# A nanobody against a coiled coil protein from Methylomonas lenta

Let's begin with the surface our binder covers. It is a helical face of a coiled coil domain-containing protein from Methylomonas lenta, where nonpolar side chains lie among polar and charged ones.

Here is the target: MCASVPTPFKIAAMLDLSEYTDAHQSLKPNNSKEHIMKTKNEYIEILATELKELSAEIDVLTEKADKASDLVKQSCVENIEGLRSKQAAAIEKMQELEESRGEAWEELKHTADSIWDELRTGLSAVAAKFK

And here is our starting nanobody: QVQLVESGGGSVQAGGSLRLSCAASGYTDSLDSMGWFRQAPGKEREGVAALINFATYTYYADSVKGRFTVSLDNAKNTVYLQMNSLKPEDTALYYCAAGRRIRRRWLRDESFDYWGQGTQVTVSA

Structure prediction before any mutation:
Amino acid sequence: MCASVPTPFKIAAMLDLSEYTDAHQSLKPNNSKEHIMKTKNEYIEILATELKELSAEIDVLTEKADKASDLVKQSCVENIEGLRSKQAAAIEKMQELEESRGEAWEELKHTADSIWDELRTGLSAVAAKFK
Amino acid sequence: QVQLVESGGGSVQAGGSLRLSCAASGYTDSLDSMGWFRQAPGKEREGVAALINFATYTYYADSVKGRFTVSLDNAKNTVYLQMNSLKPEDTALYYCAAGRRIRRRWLRDESFDYWGQGTQVTVSA
Repeated sequence: MCASVPTPFKIAAMLDLSEYTDAHQSLKPNNSKEHIMKTKNEYIEILATELKELSAEIDVLTEKADKASDLVKQSCVENIEGLRSKQAAAIEKMQELEESRGEAWEELKHTADSIWDELRTGLSAVAAKFK
Repeated sequence: QVQLVESGGGSVQAGGSLRLSCAASGYTDSLDSMGWFRQAPGKEREGVAALINFATYTYYADSVKGRFTVSLDNAKNTVYLQMNSLKPEDTALYYCAAGRRIRRRWLRDESFDYWGQGTQVTVSA
């Protein structure tokens, strides 16, 4: 997610890499990352990147709804409010993931994946109203 | 290299209002969160309010809920703190802060990567 530029500020931000998964888990020879398993920090970054993209799409749909006929606008209001609510839930889930310790974050993945799926599905449903 | 410049501090009587501004410049495209902290003399710096730049999600310390409102003007890269019903306890040096990632705990110093120099707010009885 972060565009890394080798400046003092960028280097300081990169020093927070210590917040990703336990180094012992990342360095264990058994079941190394050769199984294409994501670390907690990699998973969180993927979710954050997509959340920014989905958030931009919600903004676009909000503007389209504001310019649409009263009938279309009214049919979208509840759905757009639902997307904003799911957006807030996603942000809170990312905090919960960030604060998780050890292997607990893997149990949180199911809920996180569901929230992002709901965002994607909800966005598609709202976008369809403008066809 | 993000720079944060606060303004809008000053002196006001209890019950009054002030609006703080924080202009961000530099590589601001990668900023995901912005917030306000304060430090009274002899006390630790504490989080006041924060928001997520790409969402309408805000956080507030319990001591300021209902009185303070944080907002963002993306076009000007400026975050505001509207402070109403001010109390003498709100007297402090107010800092603007910004972070590159939303993975950090809210209202905690370590959650933010860039800091302003601060603007003084003084509330007299």

We number residues sequentially along each chain, without an antibody numbering scheme. Every structure and every effect of a mutation you will see is inferred from a computer model rather than measured.

## 1. W106L

We start in the binder's CDR3 loop. The starting design has no reliable placement on the target, so we cannot say what W106 touches. The W106L mutation is predicted to boost affinity, and we keep it. The nanobody now settles into place, with L106 just grazing target Q95. So light a contact explains little; perhaps the bulky tryptophan is simply in the way.

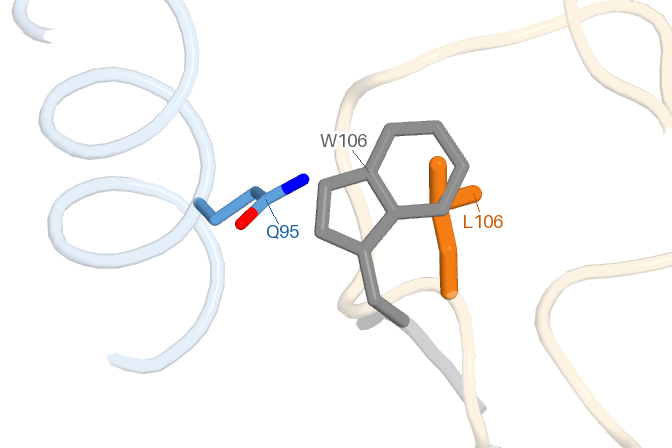
W106L beside target Q95, with the old side chain gray, the new one orange and target residues blue. Here and below, any dashes link polar atoms that lie close in one sampled model; some don't hold up in repeat predictions, and the text doesn't count them.

## 2. T56S and Y57D

In CDR2, T56 brushes target R84 and Q87, while Y57 lies against A88, I91 and E92 and hydrogen-bonds to E92. Following T56S and Y57D, the binder is predicted to bind more weakly, so we discard the pair. Its placement becomes uncertain. An aspartate probably sits badly between nonpolar residues and a glutamate, though the serine may share the blame.

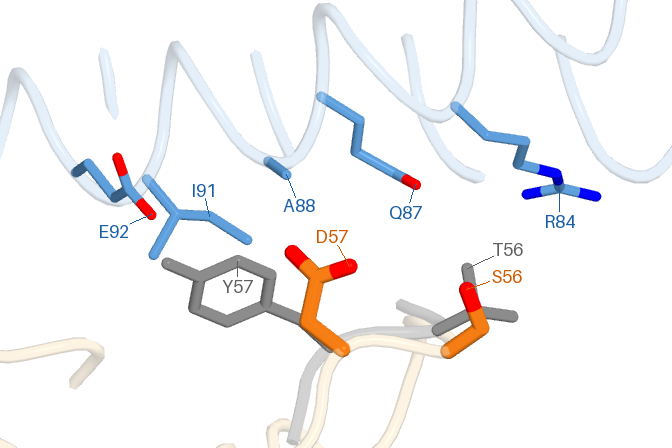
Y57D and T56S with target R84, Q87, A88, I91 and E92.

## 3. I102A and F112Y

Both positions are in CDR3: I102 rests against target M94, and F112 makes no lasting contact. With I102A and F112Y, the predicted hold on the target loosens greatly, and we keep neither. No dependable complex emerges. Losing isoleucine's nonpolar bulk is the likelier cause, but this candidate cannot separate the two.

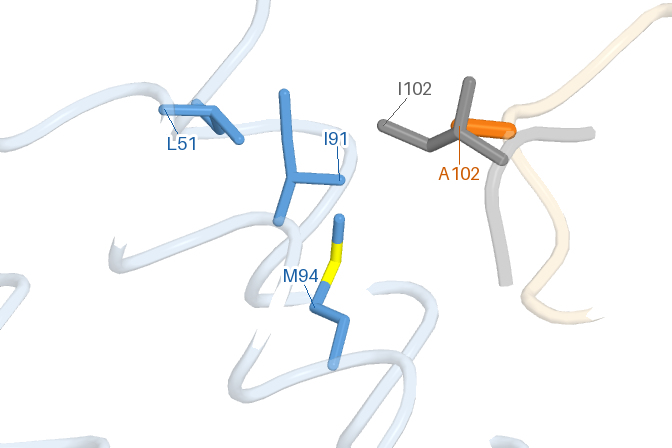
I102A with target L51, I91 and M94.

## 4. I52T

I52, in CDR2, presses against target I91. We build the I52T variant from the running best, and it is predicted to be much the weaker binder, so we set it aside. The model can no longer place it reliably. Threonine is also branched, but smaller and polar, which suggests that I91 needs a substantial nonpolar partner.

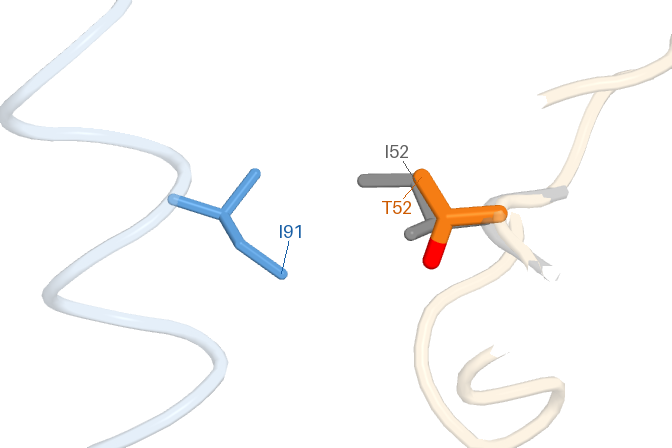
I52T beside target I91.

## 5. R105E and D113N

In CDR3, R105 lies along target Q95 and E99 and forms a salt bridge with E99; D113 has no persistent contact. Compared with the running best, R105E with D113N is predicted to reduce affinity, and we drop both. The binding arrangement becomes doubtful. A glutamate facing E99 plausibly turns attraction into repulsion, although D113N may contribute.

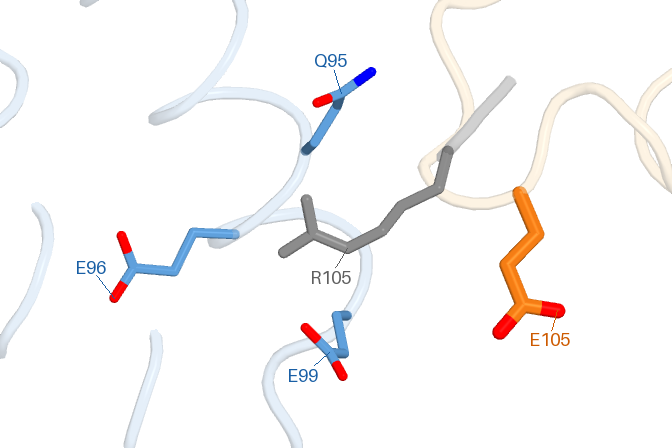
R105E with target Q95, E96 and E99.

## 6. Y57I

Back to Y57 in CDR2, with its ring against target A88, I91 and E92 and its hydrogen bond to E92. Under Y57I, the modelled interaction is favoured, and this becomes our running best.

I57 keeps A88 and I91, gives up E92, and the binder shifts. In CDR3, R101 takes over the salt bridge to target E98 from R104, and the R103 backbone hydrogen-bonds to Q95. A compact nonpolar side chain seems to suit this spot, though the rearrangement may supply part of the gain.

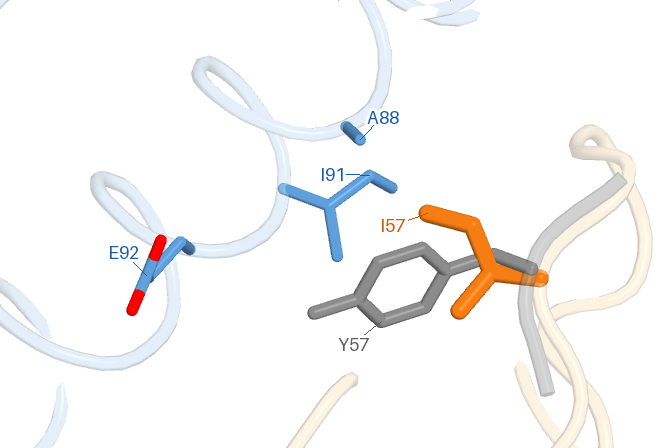
Y57I with target A88, I91 and E92.

## 7. Y59F

Y59, also in CDR2, hydrogen-bonds to target Q95. The Y59F mutation severely compromises predicted affinity, so tyrosine stays. The candidate has no trustworthy position on the target. Since phenylalanine lacks only the hydroxyl, we can infer that this hydrogen bond matters.

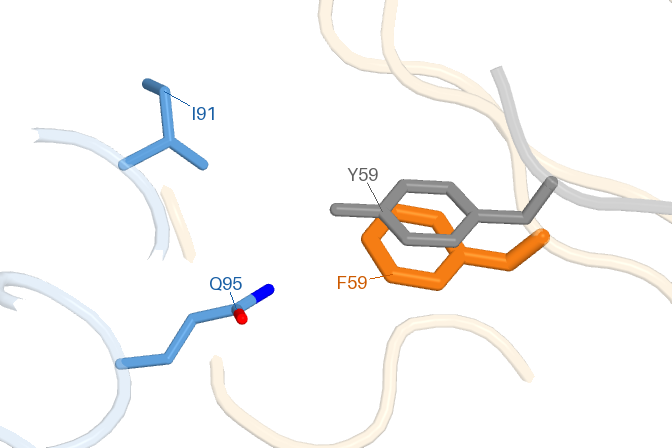
Y59F with target I91 and Q95.

## 8. F54D

In CDR2, F54 nestles against target L51, K52 and I91, and its backbone hydrogen-bonds to Q87. Following F54D, predicted binding is far weaker, and we retain phenylalanine. The model finds no convincing complex. Aspartate might pair with K52, but it probably cannot replace a ring covering leucine and isoleucine.

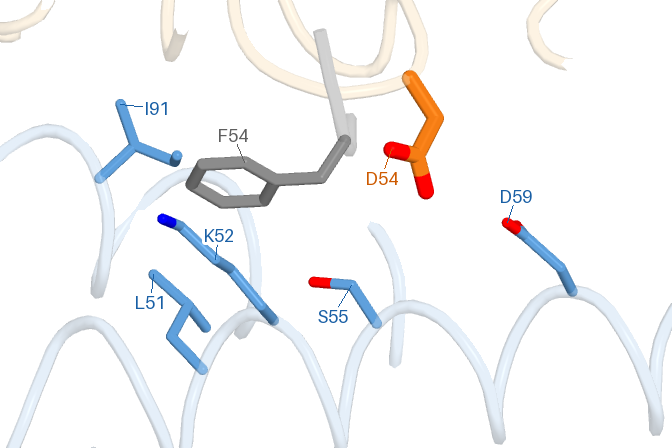
F54D with target L51, K52, S55, D59 and I91.

## 9. Y59V

Now we replace CDR2's Y59, the hydrogen-bond partner of target Q95, with valine. With Y59V, the computed hold loosens, and we leave it behind. V59 makes no lasting contact, the binder shifts, and its R104 no longer rests against target E99. The missing hydrogen bond is again a likely cause, though the contacts do not explain why valine costs less than phenylalanine.

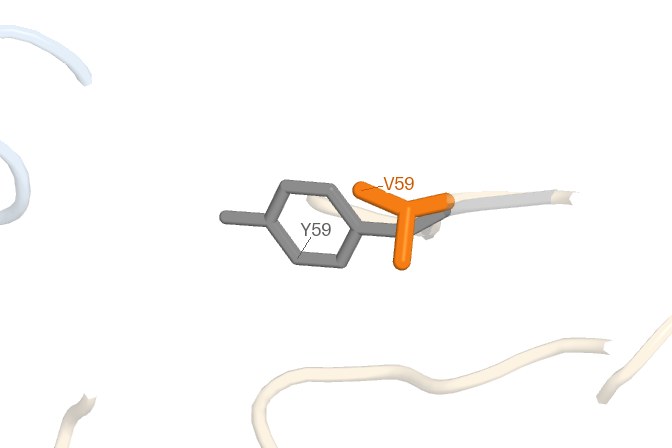
Y59V, with no target residue close enough to be drawn.

## 10. I52A and I102E

I52 in CDR2 and I102 in CDR3 both lean on target I91, and I102 also reaches M94. The I52A and I102E variant is predicted to bind far more weakly than the running best, so we discard it. We get no reliable placement. Shrinking one nonpolar side chain and charging the other probably spoils the cover over I91, but we cannot divide the loss between them.

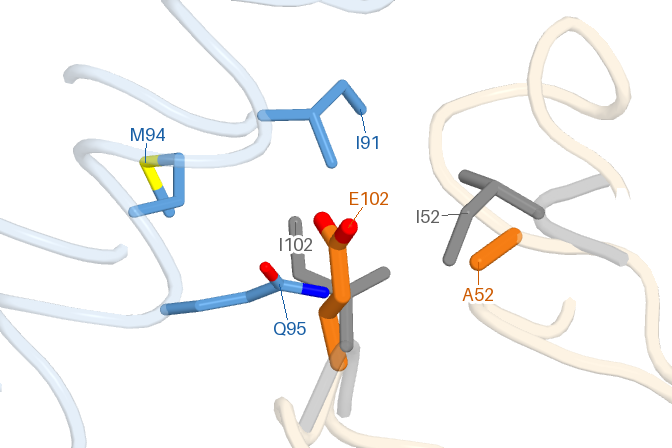
I102E and I52A with target I91, M94 and Q95.

## 11. Y59R

Arginine can donate hydrogen bonds, so can it stand in for CDR2's Y59 opposite target Q95? Y59R is predicted to reduce affinity sharply, and tyrosine stays. The complex is no longer well defined. Together with phenylalanine and valine, this suggests the site needs a hydroxyl held where tyrosine's rigid ring puts it.

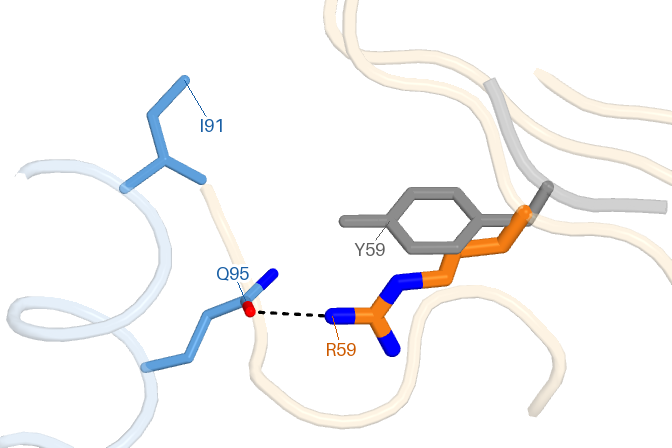
Y59R with target I91 and Q95.

## 12. D32L and S33A

We move to CDR1, where D32 forms a salt bridge with target K52 and S33 has no regular partner. Under D32L and S33A, the predicted interaction is favoured, and we carry both forward. L32 lies against K52, A33 makes no lasting contact, and the binder's D29 backbone gains a hydrogen bond to K52. Lysine's long hydrocarbon stem may welcome a nonpolar neighbour, but neither mutation is tested alone.

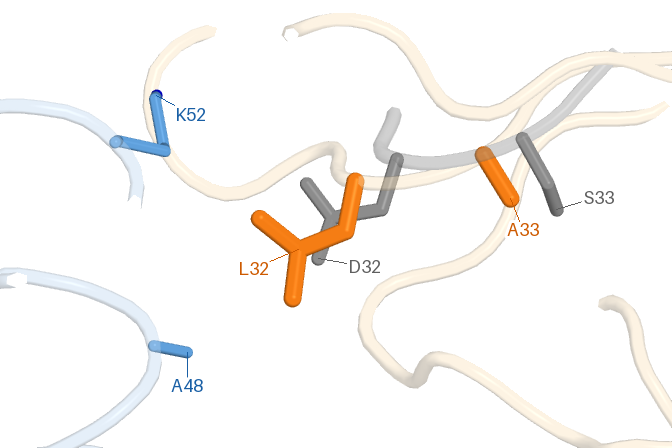
D32L and S33A with target A48 and K52.

## 13. T56P

In the running best, CDR2's T56 has no consistent contact with the target. The T56P mutation boosts predicted affinity, and we adopt it. P56 sits against target R84, and its neighbour A55 now meets Q87. Proline may hold the loop in a suitable shape while offering its ring to arginine's stem.

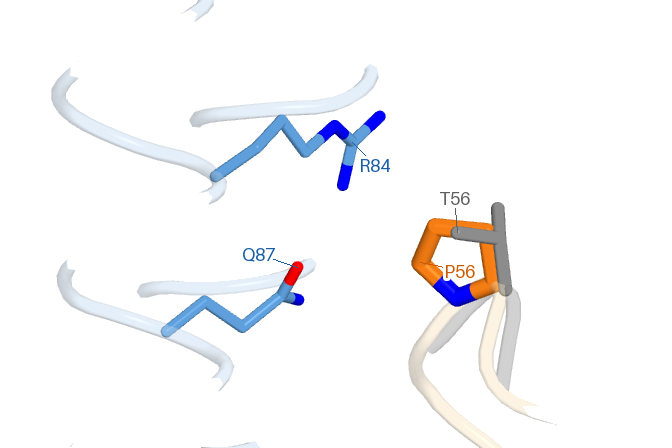
T56P with target R84 and Q87.

## 14. N53T and F112Y

Neither N53 in CDR2 nor F112 in CDR3 keeps in touch with the target. Following N53T and F112Y, the binder is expected to bind more strongly, so both stay. The new residues make no lasting contact either, leaving the gain unexplained. F112Y is evidently tolerable here, which points further toward I102A as the trouble in candidate 3.

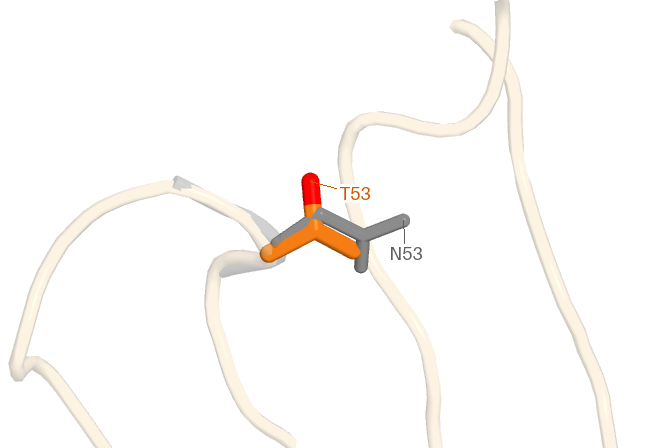
N53T, with no target residue close enough to be drawn.

## 15. D29T and L32V

In CDR1, the D29 backbone hydrogen-bonds to target K52, and L32 rests against that same lysine. With D29T and L32V, the predicted hold loosens, and we keep the running best.

T29 preserves the backbone bond, and V32 touches A48 and K52. The binder's T28 and L31 add backbone hydrogen bonds to K52, and R100 forms a salt bridge with target E45. But in CDR2, A55 loses Q87, P56 loses R84 and I57 loses A88. Those losses may outweigh the gains, and we cannot pin them on either mutation.

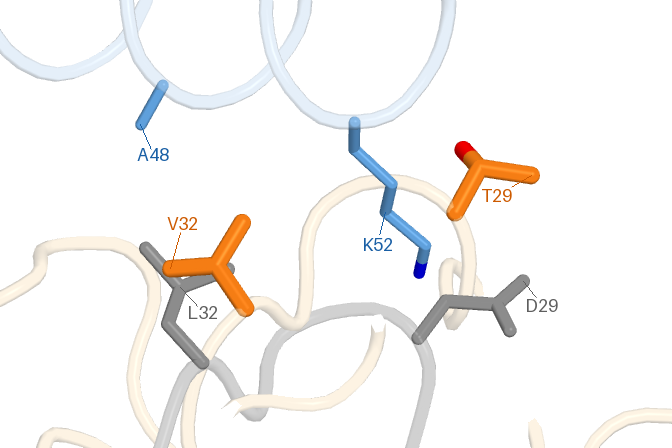
L32V and D29T with target A48 and K52.

## What this target wants

Our best design is candidate 14, carrying D32L, S33A, N53T, T56P, Y57I, W106L and F112Y. It has a confidently modelled interface and is predicted to bind far better than the start.

Here is its sequence: QVQLVESGGGSVQAGGSLRLSCAASGYTDSLLAMGWFRQAPGKEREGVAALITFAPITYYADSVKGRFTVSLDNAKNTVYLQMNSLKPEDTALYYCAAGRRIRRRLLRDESYDYWGQGTQVTVSA

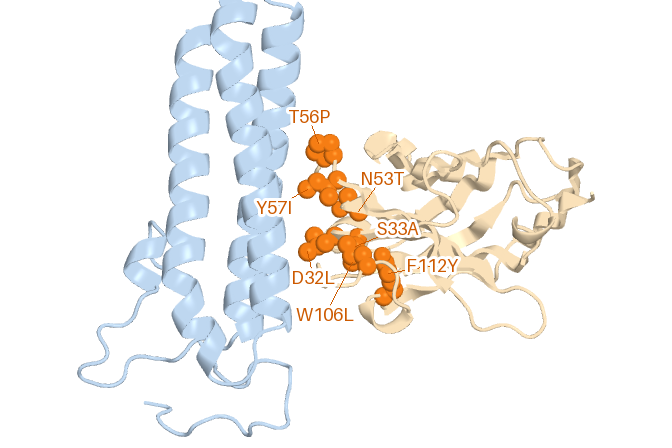
The whole final complex, with the target pale blue, the binder pale orange and side chains that differ from the start as orange spheres.

The predictions favour nonpolar cover around target I91, supplied by binder I52, F54 and I57, with F54 extending to L51. Beside this, they favour proline at 56 against target R84 and tyrosine at 59 bonded to Q95. In CDR1, the preferred arrangement meets target K52 with L32 and the D29 backbone.

In CDR3, they favour leucine over tryptophan at 106 and, less certainly, isoleucine at 102, now against target Q95. Positive charge suits the acidic edge, where binder R101 and R103 pair with target E98, and R104 with E99.

The predictions argue against shrinking the nonpolar core or making it polar, against replacing Y59, and probably against acidic residues facing E99. They also discourage gaining contacts in CDR1 at the expense of those CDR2 already makes.